# Designing a minibinder against an archaeal tyrosine phosphatase domain protein

The site on this target, an archaeal protein containing a tyrosine-specific protein phosphatase domain, posed a mixed chemical problem. Aromatic and aliphatic side chains from a strand and a helix lay beside charged loops, so a binder had to cover greasy surface while accommodating polar groups that would otherwise face water.

Target sequence: MVSKILDHLYLGDAVDAMKFEGEIICVMQEIPKFEKEKAYWIPIIRTKGKNPIDWDRLIGEQEVDVTALPHQLDLVADLIDKNIKQNKDVLVHCMASIERSPLTIVYYLHKRKNMGYNEAYSYVKKIHPTASNRLNWLNLSYDEVTS

Starting binder, 94 residues: NLEEVLEEVEEAAQDIVLSGNEDFESLKEFLEEYYEEFLEELEDNEEAREKLDEIYEESIEAFEENSKKEMPEIHFASELSAFVVKLYKLADSL

Co-folded model of the target and the binder:
Amino acid sequence: MVSKILDHLYLGDAVDAMKFEGEIICVMQEIPKFEKEKAYWIPIIRTKGKNPIDWDRLIGEQEVDVTALPHQLDLVADLIDKNIKQNKDVLVHCMASIERSPLTIVYYLHKRKNMGYNEAYSYVKKIHPTASNRLNWLNLSYDEVTS
Amino acid sequence: NLEEVLEEVEEAAQDIVLSGNEDFESLKEFLEEYYEEFLEELEDNEEAREKLDEIYEESIEAFEENSKKEMPEIHFASELSAFVVKLYKLADSL
């Protein structure tokens, strides 16, 4: 079930993406073989020292150093804004909607809707309770997180 | 083997997109390289070779069209993922 973040803006997982009738932005680095033909692929994290396509194998057995990529997050934000301005529904999704797609939405709310990072996370968490706080992937200073 | 080619093409696609190196000429070289590698694994399977030719030609045309669009990097990334998915689907059909 998708979570409605703002008018036209939705957050969900891979199952939600298969059912969604609007524009789809996939933020997974693993290429989604299950997507409809018209999904945008904009991965937002990089892993250090591990094969990125092995994400599923790395979670249980290996430590993974994760960095979120602001230039990719900015592309997603631009695409979200473009769709909202055209009154088109848009879904931002990853595999489970726990880490990557919630962080993407938090980043968007901070950069484009003038919310502090912690404020944006709390807003998303209230609507989408499974969202985890991954602001640490952005390598922000303490002042940046609290602003 | 074909499994190894698929892993290599997917990893290369990720590296291109995450590095921000989505320019048309680099993507053409990528398509040519992985088209040739995949083709070698098909040996004398003429039906599969014809399907691969169609995938390659469609991708080249899409990259050319997308090079003329606003924010072409977003469209390049989407076509790159589509190419990889089409290769996986072709491999599954064998």
């Amino acid at each position: 079930m998708v979570s409605k973040i703002l008018d036209h803006l939705y957050l969900g997982d891979a199952v939600d993406a298969m059912k969604f009738e609007g524009e789809i932005i996939c933020v997974m680095q693993e290429i989604p073989k299950f997507e409809k033909e018209k999904a945008y692929w904009i991965p937002i994290i990089r892993t250090k020292g591990k094969n990125p396509i092995d994400w599923d194998r790395l979670i249980g057995e290996q430590e993974v150093d994760v960095t979120a990529l602001p230039h990719q997050l900015d592309l997603v934000a631009d695409l979200i804004d473009k769709n909202i301005k055209q009154n088109k529904d848009v879904l931002v999704h990853c595999m489970a909607s726990i880490e990557r797609s919630p962080l993407t939405i938090v980043y968007y709310l901070h950069k484009r809707k003038n919310m502090g990072y912690n404020e944006a996370y709390s807003y998303v968490k209230k609507i989408h309770p499974t969202a985890s706080n991954r602001l640490n992937w952005l390598n922000l200073s303490y002042d940046e997180v609290t602003s | 083997n074909l499994e190894e080619v698929l892993e290599e093409v997917e990893e290369a696609a990720q590296d291109i997109v995450l590095s921000g190196n989505e320019d048309f000429e680099s993507l053409k070289e990528f398509l040519e390289e992985y088209y040739e590698e995949f083709l070698e694994e098909l040996e004398d399977n003429e039906e599969a070779r014809e399907k691969l030719d169609e995938i390659y030609e469609e991708s080249i045309e899409a990259f050319e069209e997308n090079s003329k669009k606003e924010m072409p990097e977003i469209h390049f990334a989407s076509e790159l993922s589509a190419f990889v998915v089409k290769l996986y689907k072709l491999a599954d059909s064998l």

The binder approached mainly through helices 1 and 4. All structures and outcomes described here were computed, and none was measured. Each trial altered the best design so far, called the parent.

## Trial 1: Positions 7 and 18

In binder helix 1, glutamate 7 was changed to proline and leucine 18 to lysine. Glu7 had grazed target Ile53, while Leu18 had rested against target Pro43 and Leu69, its backbone hydrogen-bonded to Arg46.

The target was predicted to be held far more weakly, and the parent stayed. No reliable binding position emerged, so contacts could not explain the loss. Proline may have disrupted the helix, or lysine may have suited the nonpolar patch poorly.

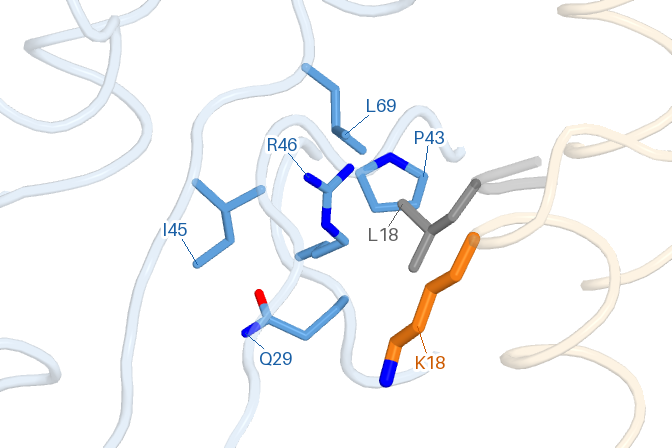
Leucine 18 to lysine near target Pro43, Arg46 and Leu69, with the old side chain gray, the new one orange and target residues blue. The close-ups each come from a single predicted structure, whose polar contacts are dashed; the discussion ignores those that don't recur across predictions.

## Trial 2: Positions 77 and 82

In binder helix 4, alanine 77 was changed to serine and alanine 82 to arginine. The alanines had only brushed target Trp41 and Glu37, respectively.

The computed consequence for complex formation was a gain, and both substitutions were carried forward. Ser77 hydrogen-bonded to the backbone of target Trp41, while Arg82 just reached Glu37. A small hydroxyl plausibly satisfied the strand backbone, and arginine may have added charge attraction, but their contributions were not separated.

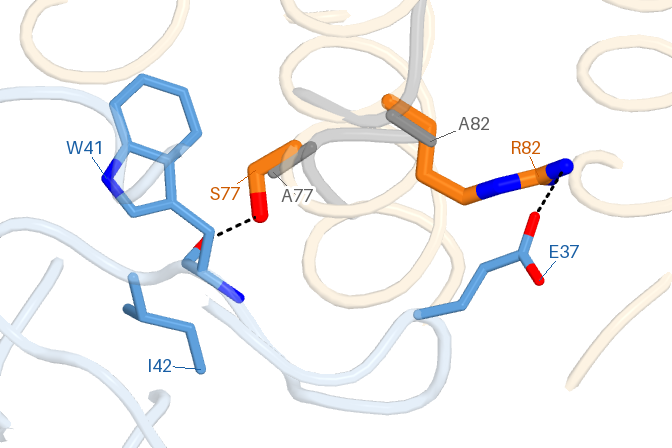
Alanine 77 to serine and alanine 82 to arginine, with target Glu37, Trp41 and Ile42.

## Trial 3: Positions 19 and 77

This trial changed serine 19 to leucine and serine 77 to histidine. Ser19 had skimmed target Arg46 and His71, and Ser77 had bonded to the Trp41 backbone.

The modelled binder was a looser partner and was set aside. Leu19 made no lasting contact. His77 kept its bond, but binder Ser78 lost its own to target Trp41, as did binder Leu18 to target Arg46. The ring may have crowded the strand.

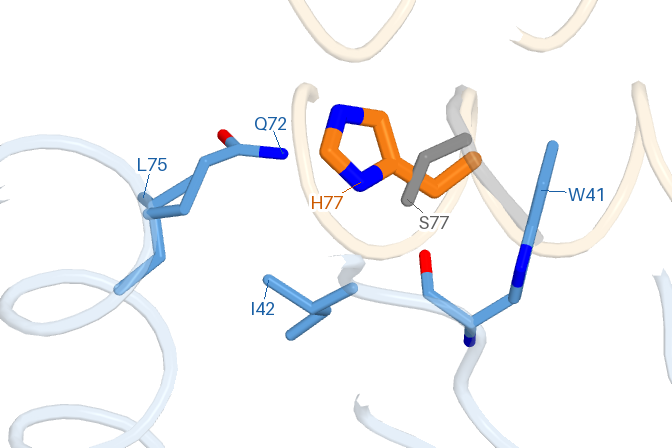
Serine 77 to histidine, with target Trp41, Ile42, Gln72 and Leu75.

## Trial 4: Positions 75 and 78

Helix 4 received histidine 75 to leucine and serine 78 to leucine. His75 had lightly touched target Tyr40, and Ser78 had hydrogen-bonded to the Trp41 backbone.

The pair greatly weakened predicted binding and was dropped. Leu75 remained peripheral, while Leu78 met target Ala39. Binder positions 77 and 78 both lost their strand bonds, and Glu10 and Leu18 also lost hydrogen bonds. A bulky side chain without a hydroxyl at 78 probably unseated the helix.

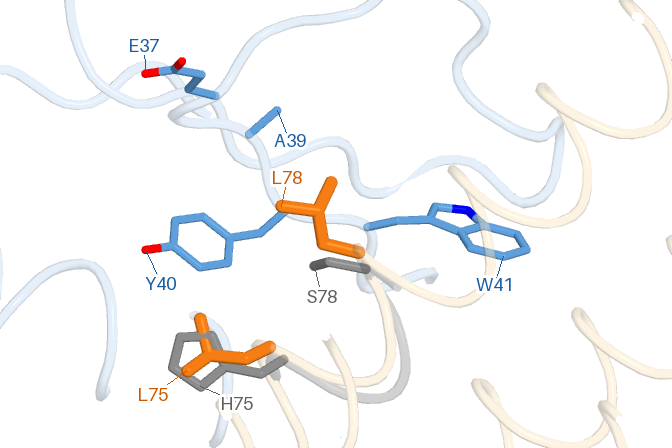
Serine 78 to leucine and histidine 75 to leucine, with target Ala39, Tyr40 and Trp41.

## Trial 5: Positions 82 and 88

Arginine 82 was changed to lysine and tyrosine 88 to glutamate. Arg82 had grazed target Glu37, and Tyr88 had lain against Lys33.

With these substitutions, the target was expected to be held more weakly, so the parent stood. Lys82 had no steady partner. Binder Glu88 and Lys89 formed salt bridges to target Lys33 and Glu35, but binder Glu10 and Ser78 lost their bonds to the target backbone. The new charge pairs apparently did not compensate.

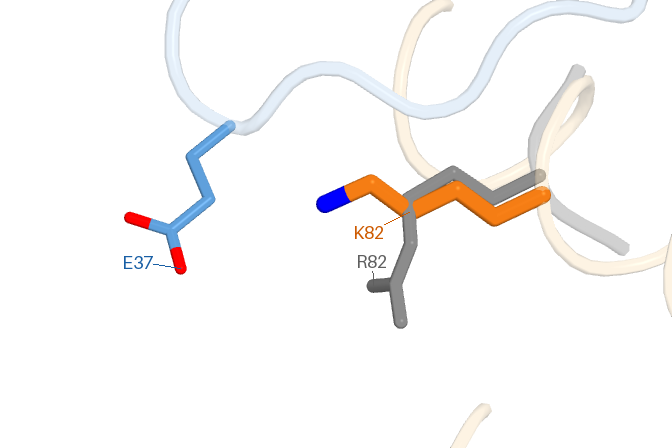
Arginine 82 to lysine, with target Glu37.

## Trial 6: Positions 74 and 81

The substitutions were isoleucine 74 to tyrosine and serine 81 to methionine, both in helix 4. Ile74 had nestled among target Tyr40, Ile42, Leu75 and Leu79, and Ser81 against Ile31 and Trp41.

The result was a loss in computed binding, and neither was kept. Tyr74 retained the same neighbours. Met81 traded target Ile31 for Pro32 and Glu35, and binder Val85 left target Lys33. Extra bulk at either position may have displaced the helix.

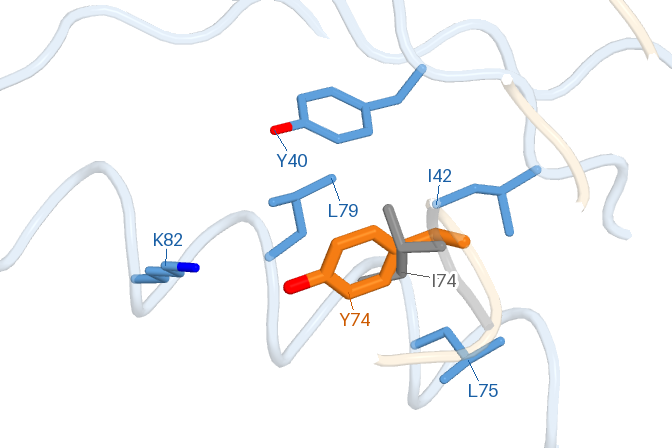
Isoleucine 74 to tyrosine, with target Tyr40, Ile42, Leu75 and Leu79.

## Trial 7: Positions 14 and 20

Glutamine 14 was changed to valine in helix 1, and glycine 20 to glutamine in the following loop. Gln14 had contacted target Gln29 and Trp41, bonding to the former's backbone. Gly20 had brushed target His71.

The modelled binder was an essentially unchanged partner, and the parent remained. Val14 met target Ile31, Trp41 and Pro52, while Gln20 settled against His71. Added packing may have offset the lost hydrogen bond.

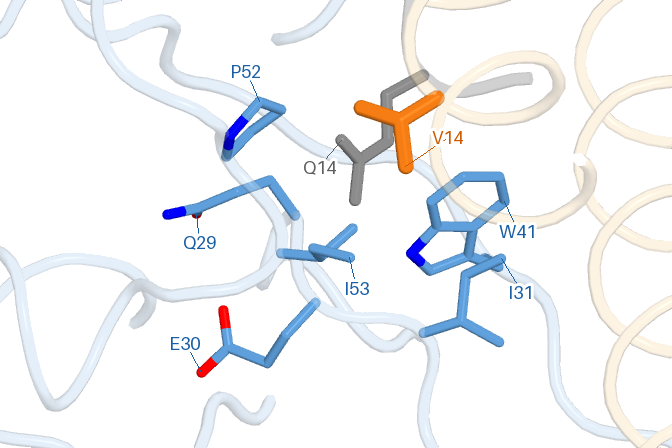
Glutamine 14 to valine, with target Gln29, Ile31, Trp41 and Pro52.

## Trial 8: Positions 18 and 19

At the end of helix 1, leucine 18 was changed to glutamate and serine 19 to aspartate. Leu18 had contacted target Pro43, Arg46 and Leu69, with backbone bonds to Arg46 and His71, both of which Ser19 had skimmed.

The pair weakened predicted binding and was dropped. Both acids formed salt bridges with target Arg46, but Glu18 lost the Pro43 contact and His71 bond. Those interactions were probably worth more than the charge pairing.

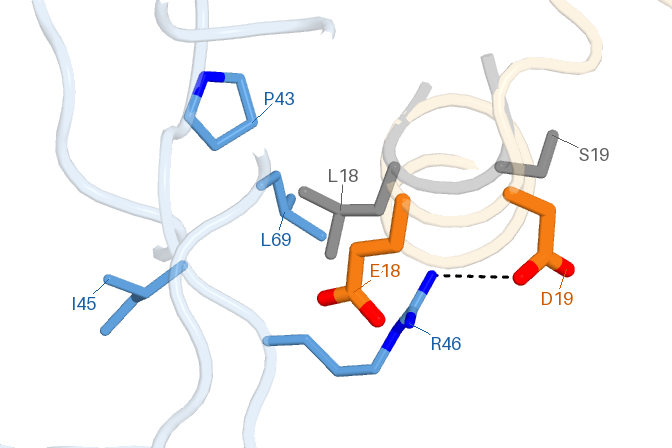
Leucine 18 to glutamate and serine 19 to aspartate, with target Pro43, Arg46 and Leu69.

## Trial 9: Positions 17 and 81

This trial changed valine 17 to tryptophan and serine 81 to proline. Val17 had sat against target Trp41 and Pro43, and Ser81 against Ile31 and Trp41.

The predicted hold on the target was far weaker, and the parent stayed. Trp17 kept only target Pro43, and binder Leu18 lost Pro43 and Leu69, although Pro81 reached more of the target loop. The indole may have displaced its neighbour, and proline may have distorted helix 4.

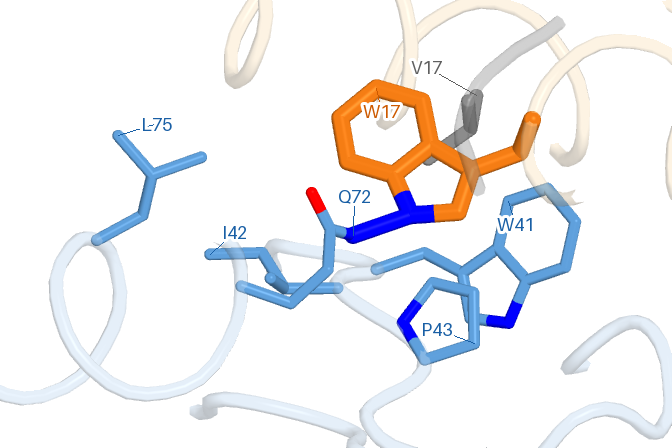
Valine 17 to tryptophan, with target Trp41, Ile42 and Pro43.

## Trial 10: Positions 82 and 88

Arginine 82 was changed to asparagine and tyrosine 88 to glutamine, replacing a light contact with target Glu37 and a ring against Lys33.

Computed complex formation suffered, and neither substitution was kept. Both amides lacked steady contact with the target. They probably offered too little reach or surface to replace the larger side chains.

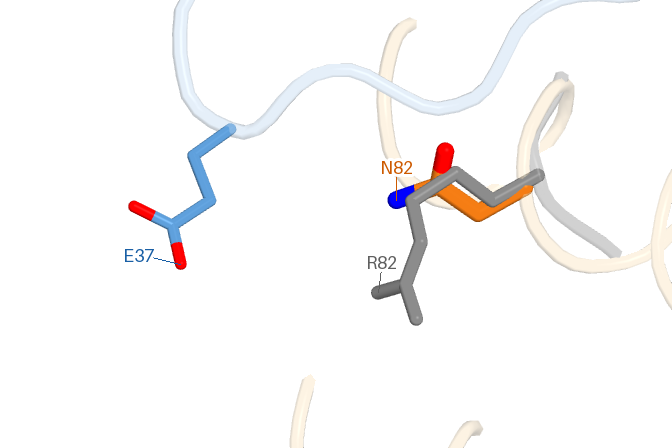
Arginine 82 to asparagine, with target Glu37.

## Trial 11: Positions 77 and 82

The substitutions were serine 77 to valine and arginine 82 to histidine. Ser77 had bonded to the backbone of target Trp41, and Arg82 had grazed Glu37.

The modelled binder was a much looser partner and was set aside. His82 gained a bond to the target Glu37 backbone, but Val77 merely leaned on Trp41, and binder Leu18 left target Leu69. Losing the hydroxyl at 77 was a plausible cause, though it was not isolated.

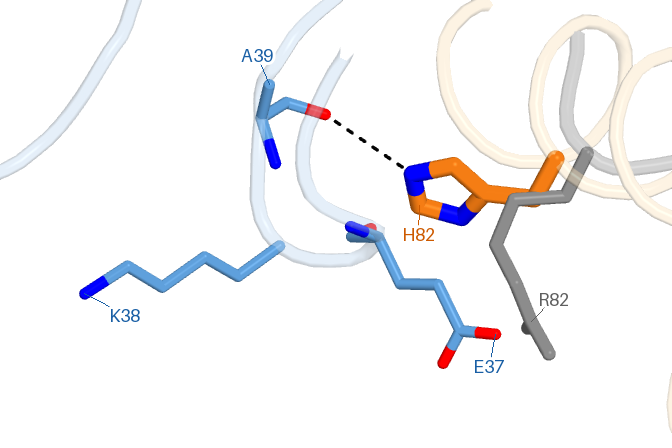
Arginine 82 to histidine, with target Glu37, Lys38 and Ala39.

## Trial 12: Positions 10 and 75

Glutamate 10 was changed to aspartate and histidine 75 to glutamine. From helix 1, Glu10 had touched target Ile31, bonded to its backbone and formed a salt bridge with Lys33. His75 had brushed target Tyr40.

The pair left predicted binding about the same, so the parent stood. Asp10 kept only the salt bridge, and Gln75 stayed peripheral. The charge may have sufficed, although a new bridge between binder Glu70 and target Lys82 could have masked a cost.

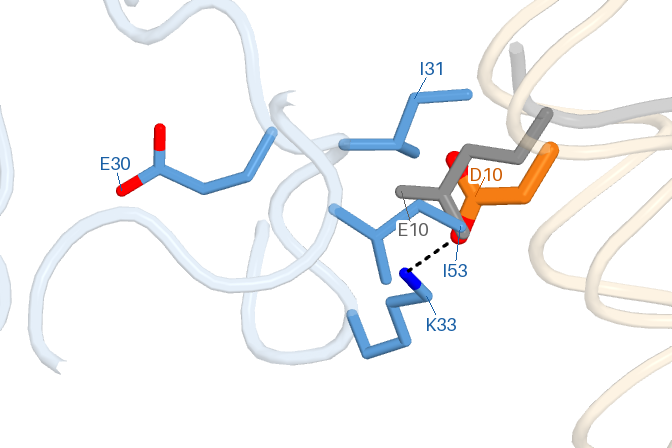
Glutamate 10 to aspartate, with target Ile31 and Lys33.

## Trial 13: Positions 78 and 88

Helix 4 received serine 78 to aspartate and tyrosine 88 to phenylalanine. Ser78 had bonded to the target Trp41 backbone, and Tyr88 had rested on Lys33.

The target was expected to be held less tightly, and the variant was dropped. Phe88 preserved its contact, but Asp78 only skimmed target Ala39 and Tyr40, and both binder positions 77 and 78 lost their strand bonds. A carboxylate cannot donate a hydrogen bond as serine does, which likely mattered here.

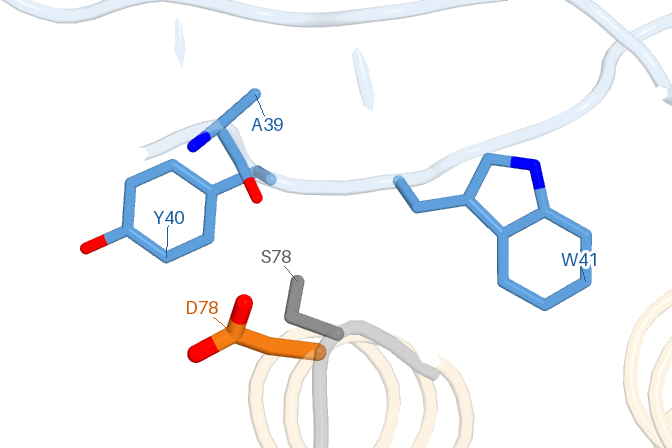
Serine 78 to aspartate, with target Ala39, Tyr40 and Trp41.

## Trial 14: Positions 10 and 73

Glutamate 10 was changed to glutamine and glutamate 73 to aspartate. Glu10 had engaged target Ile31 and Lys33, while Glu73 in helix 4 had just reached Leu75.

The computed effect on binding was a loss, and the parent remained. Gln10 still touched target Ile31 but had neither the salt bridge nor the backbone bond. Asp73 stayed marginal, making the missing charge at 10 the likelier cause.

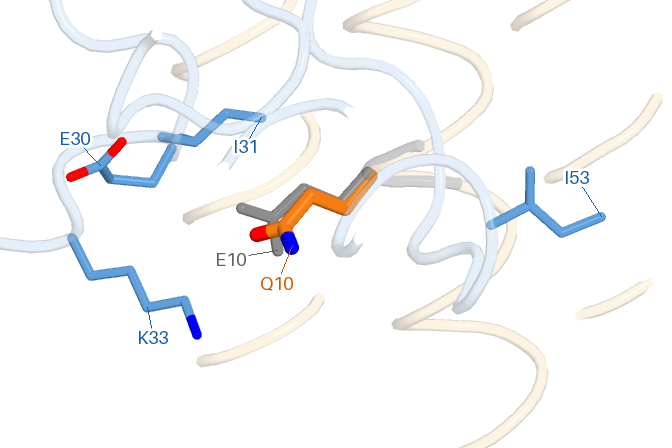
Glutamate 10 to glutamine, with target Ile31 and Lys33.

## Trial 15: Positions 16 and 74

This trial changed isoleucine 16 to leucine and isoleucine 74 to valine. Ile16 in helix 1 had made no lasting target contact, whereas Ile74 had sat among target Tyr40, Ile42, Leu75 and Leu79.

The modelled binder was a tighter partner and became the parent. Val74 gave up target Leu79, which binder Met71 took over, and Leu16 stayed off the interface. The smaller valine may have let the helix settle, though an indirect effect of Leu16 remained possible.

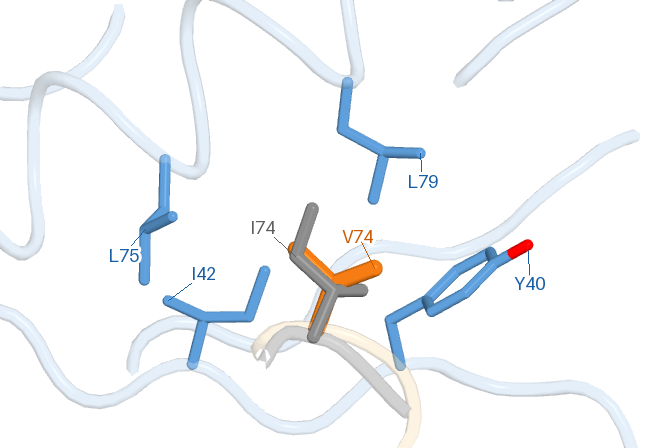
Isoleucine 74 to valine, with target Tyr40, Ile42, Leu75 and Leu79.

## Trial 16: Positions 10 and 88

Glutamate 10 was changed to leucine and tyrosine 88 to arginine. Both had contacted target Lys33, and Glu10 had also bonded to the Ile31 backbone.

The pair sharply weakened predicted binding and was dropped. Leu10 kept only nonpolar contact with target Ile31, and Arg88 found no steady partner. Stripping these partners from target Lys33 probably hurt, perhaps compounded by repulsion from arginine.

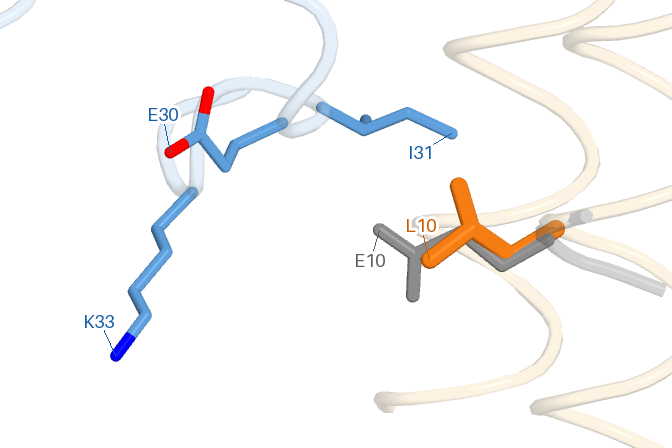
Glutamate 10 to leucine, with target Glu30, Ile31 and Lys33.

## Trial 17: Positions 18 and 73

Leucine 18 was changed to methionine and glutamate 73 to phenylalanine. Leu18 had touched target Pro43 and Leu69, with backbone bonds to Arg46 and His71. Glu73 had lain against target Leu75.

The target was predicted to be held more weakly, so the parent stayed. Met18 reached target Gln29 as well but lost the Arg46 bond. Phe73 kept the Leu75 contact, and binder Ser78 slipped off target Tyr40. Flexible methionine may have anchored the helix less well.

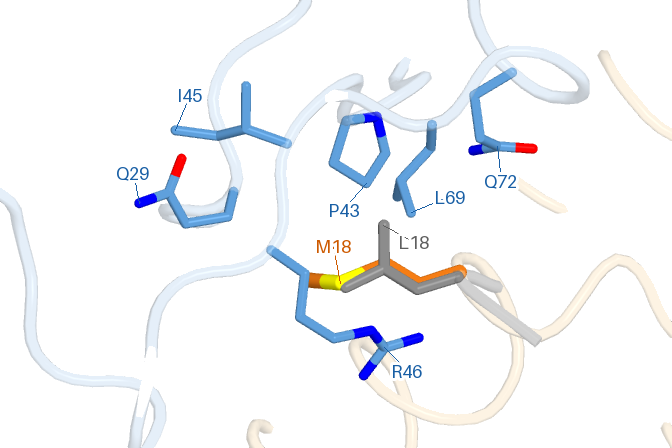
Leucine 18 to methionine, with target Gln29, Pro43, Arg46 and Leu69.

## What this target wants from a binder

The best design came from trial 15, combining alanine 77 to serine, alanine 82 to arginine, isoleucine 16 to leucine and isoleucine 74 to valine. It was predicted to bind better than the start, with a confidently modelled interface.

Final sequence: NLEEVLEEVEEAAQDLVLSGNEDFESLKEFLEEYYEEFLEELEDNEEAREKLDEIYEESIEAFEENSKKEMPEVHFSSELSRFVVKLYKLADSL

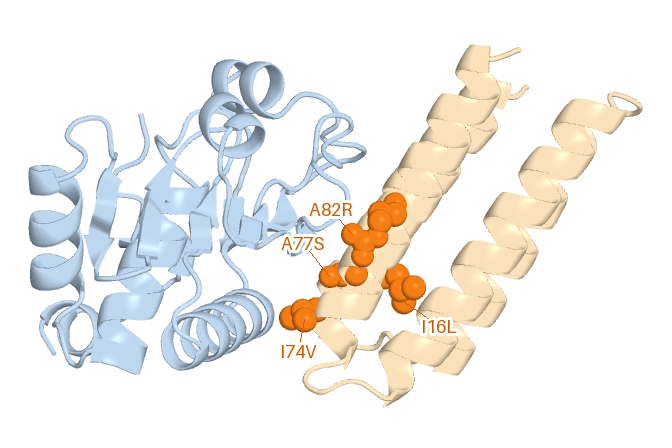
The whole final complex, with the target pale blue, the binder pale orange and side chains that differ from the start as orange spheres.

Because substitutions came in pairs, preferences at single positions remained inferences. On binder helix 4, the predictions favored serines at 77 and 78 to bond with the target Trp41 backbone, and a compact aliphatic residue at 74 against target Tyr40, Ile42 and Leu75. They also favored a small serine at 81, arginine at 82 near target Glu37, and an aromatic ring at 88 against target Lys33.

On helix 1, they favored an acid at 10 to pair with target Lys33, and valine at 17 and leucine at 18 over target Pro43. Position 14 appeared more tolerant. They disfavored prolines within these helices, added bulk against the target strand, and new salt bridges gained at the expense of existing packing or backbone hydrogen bonds.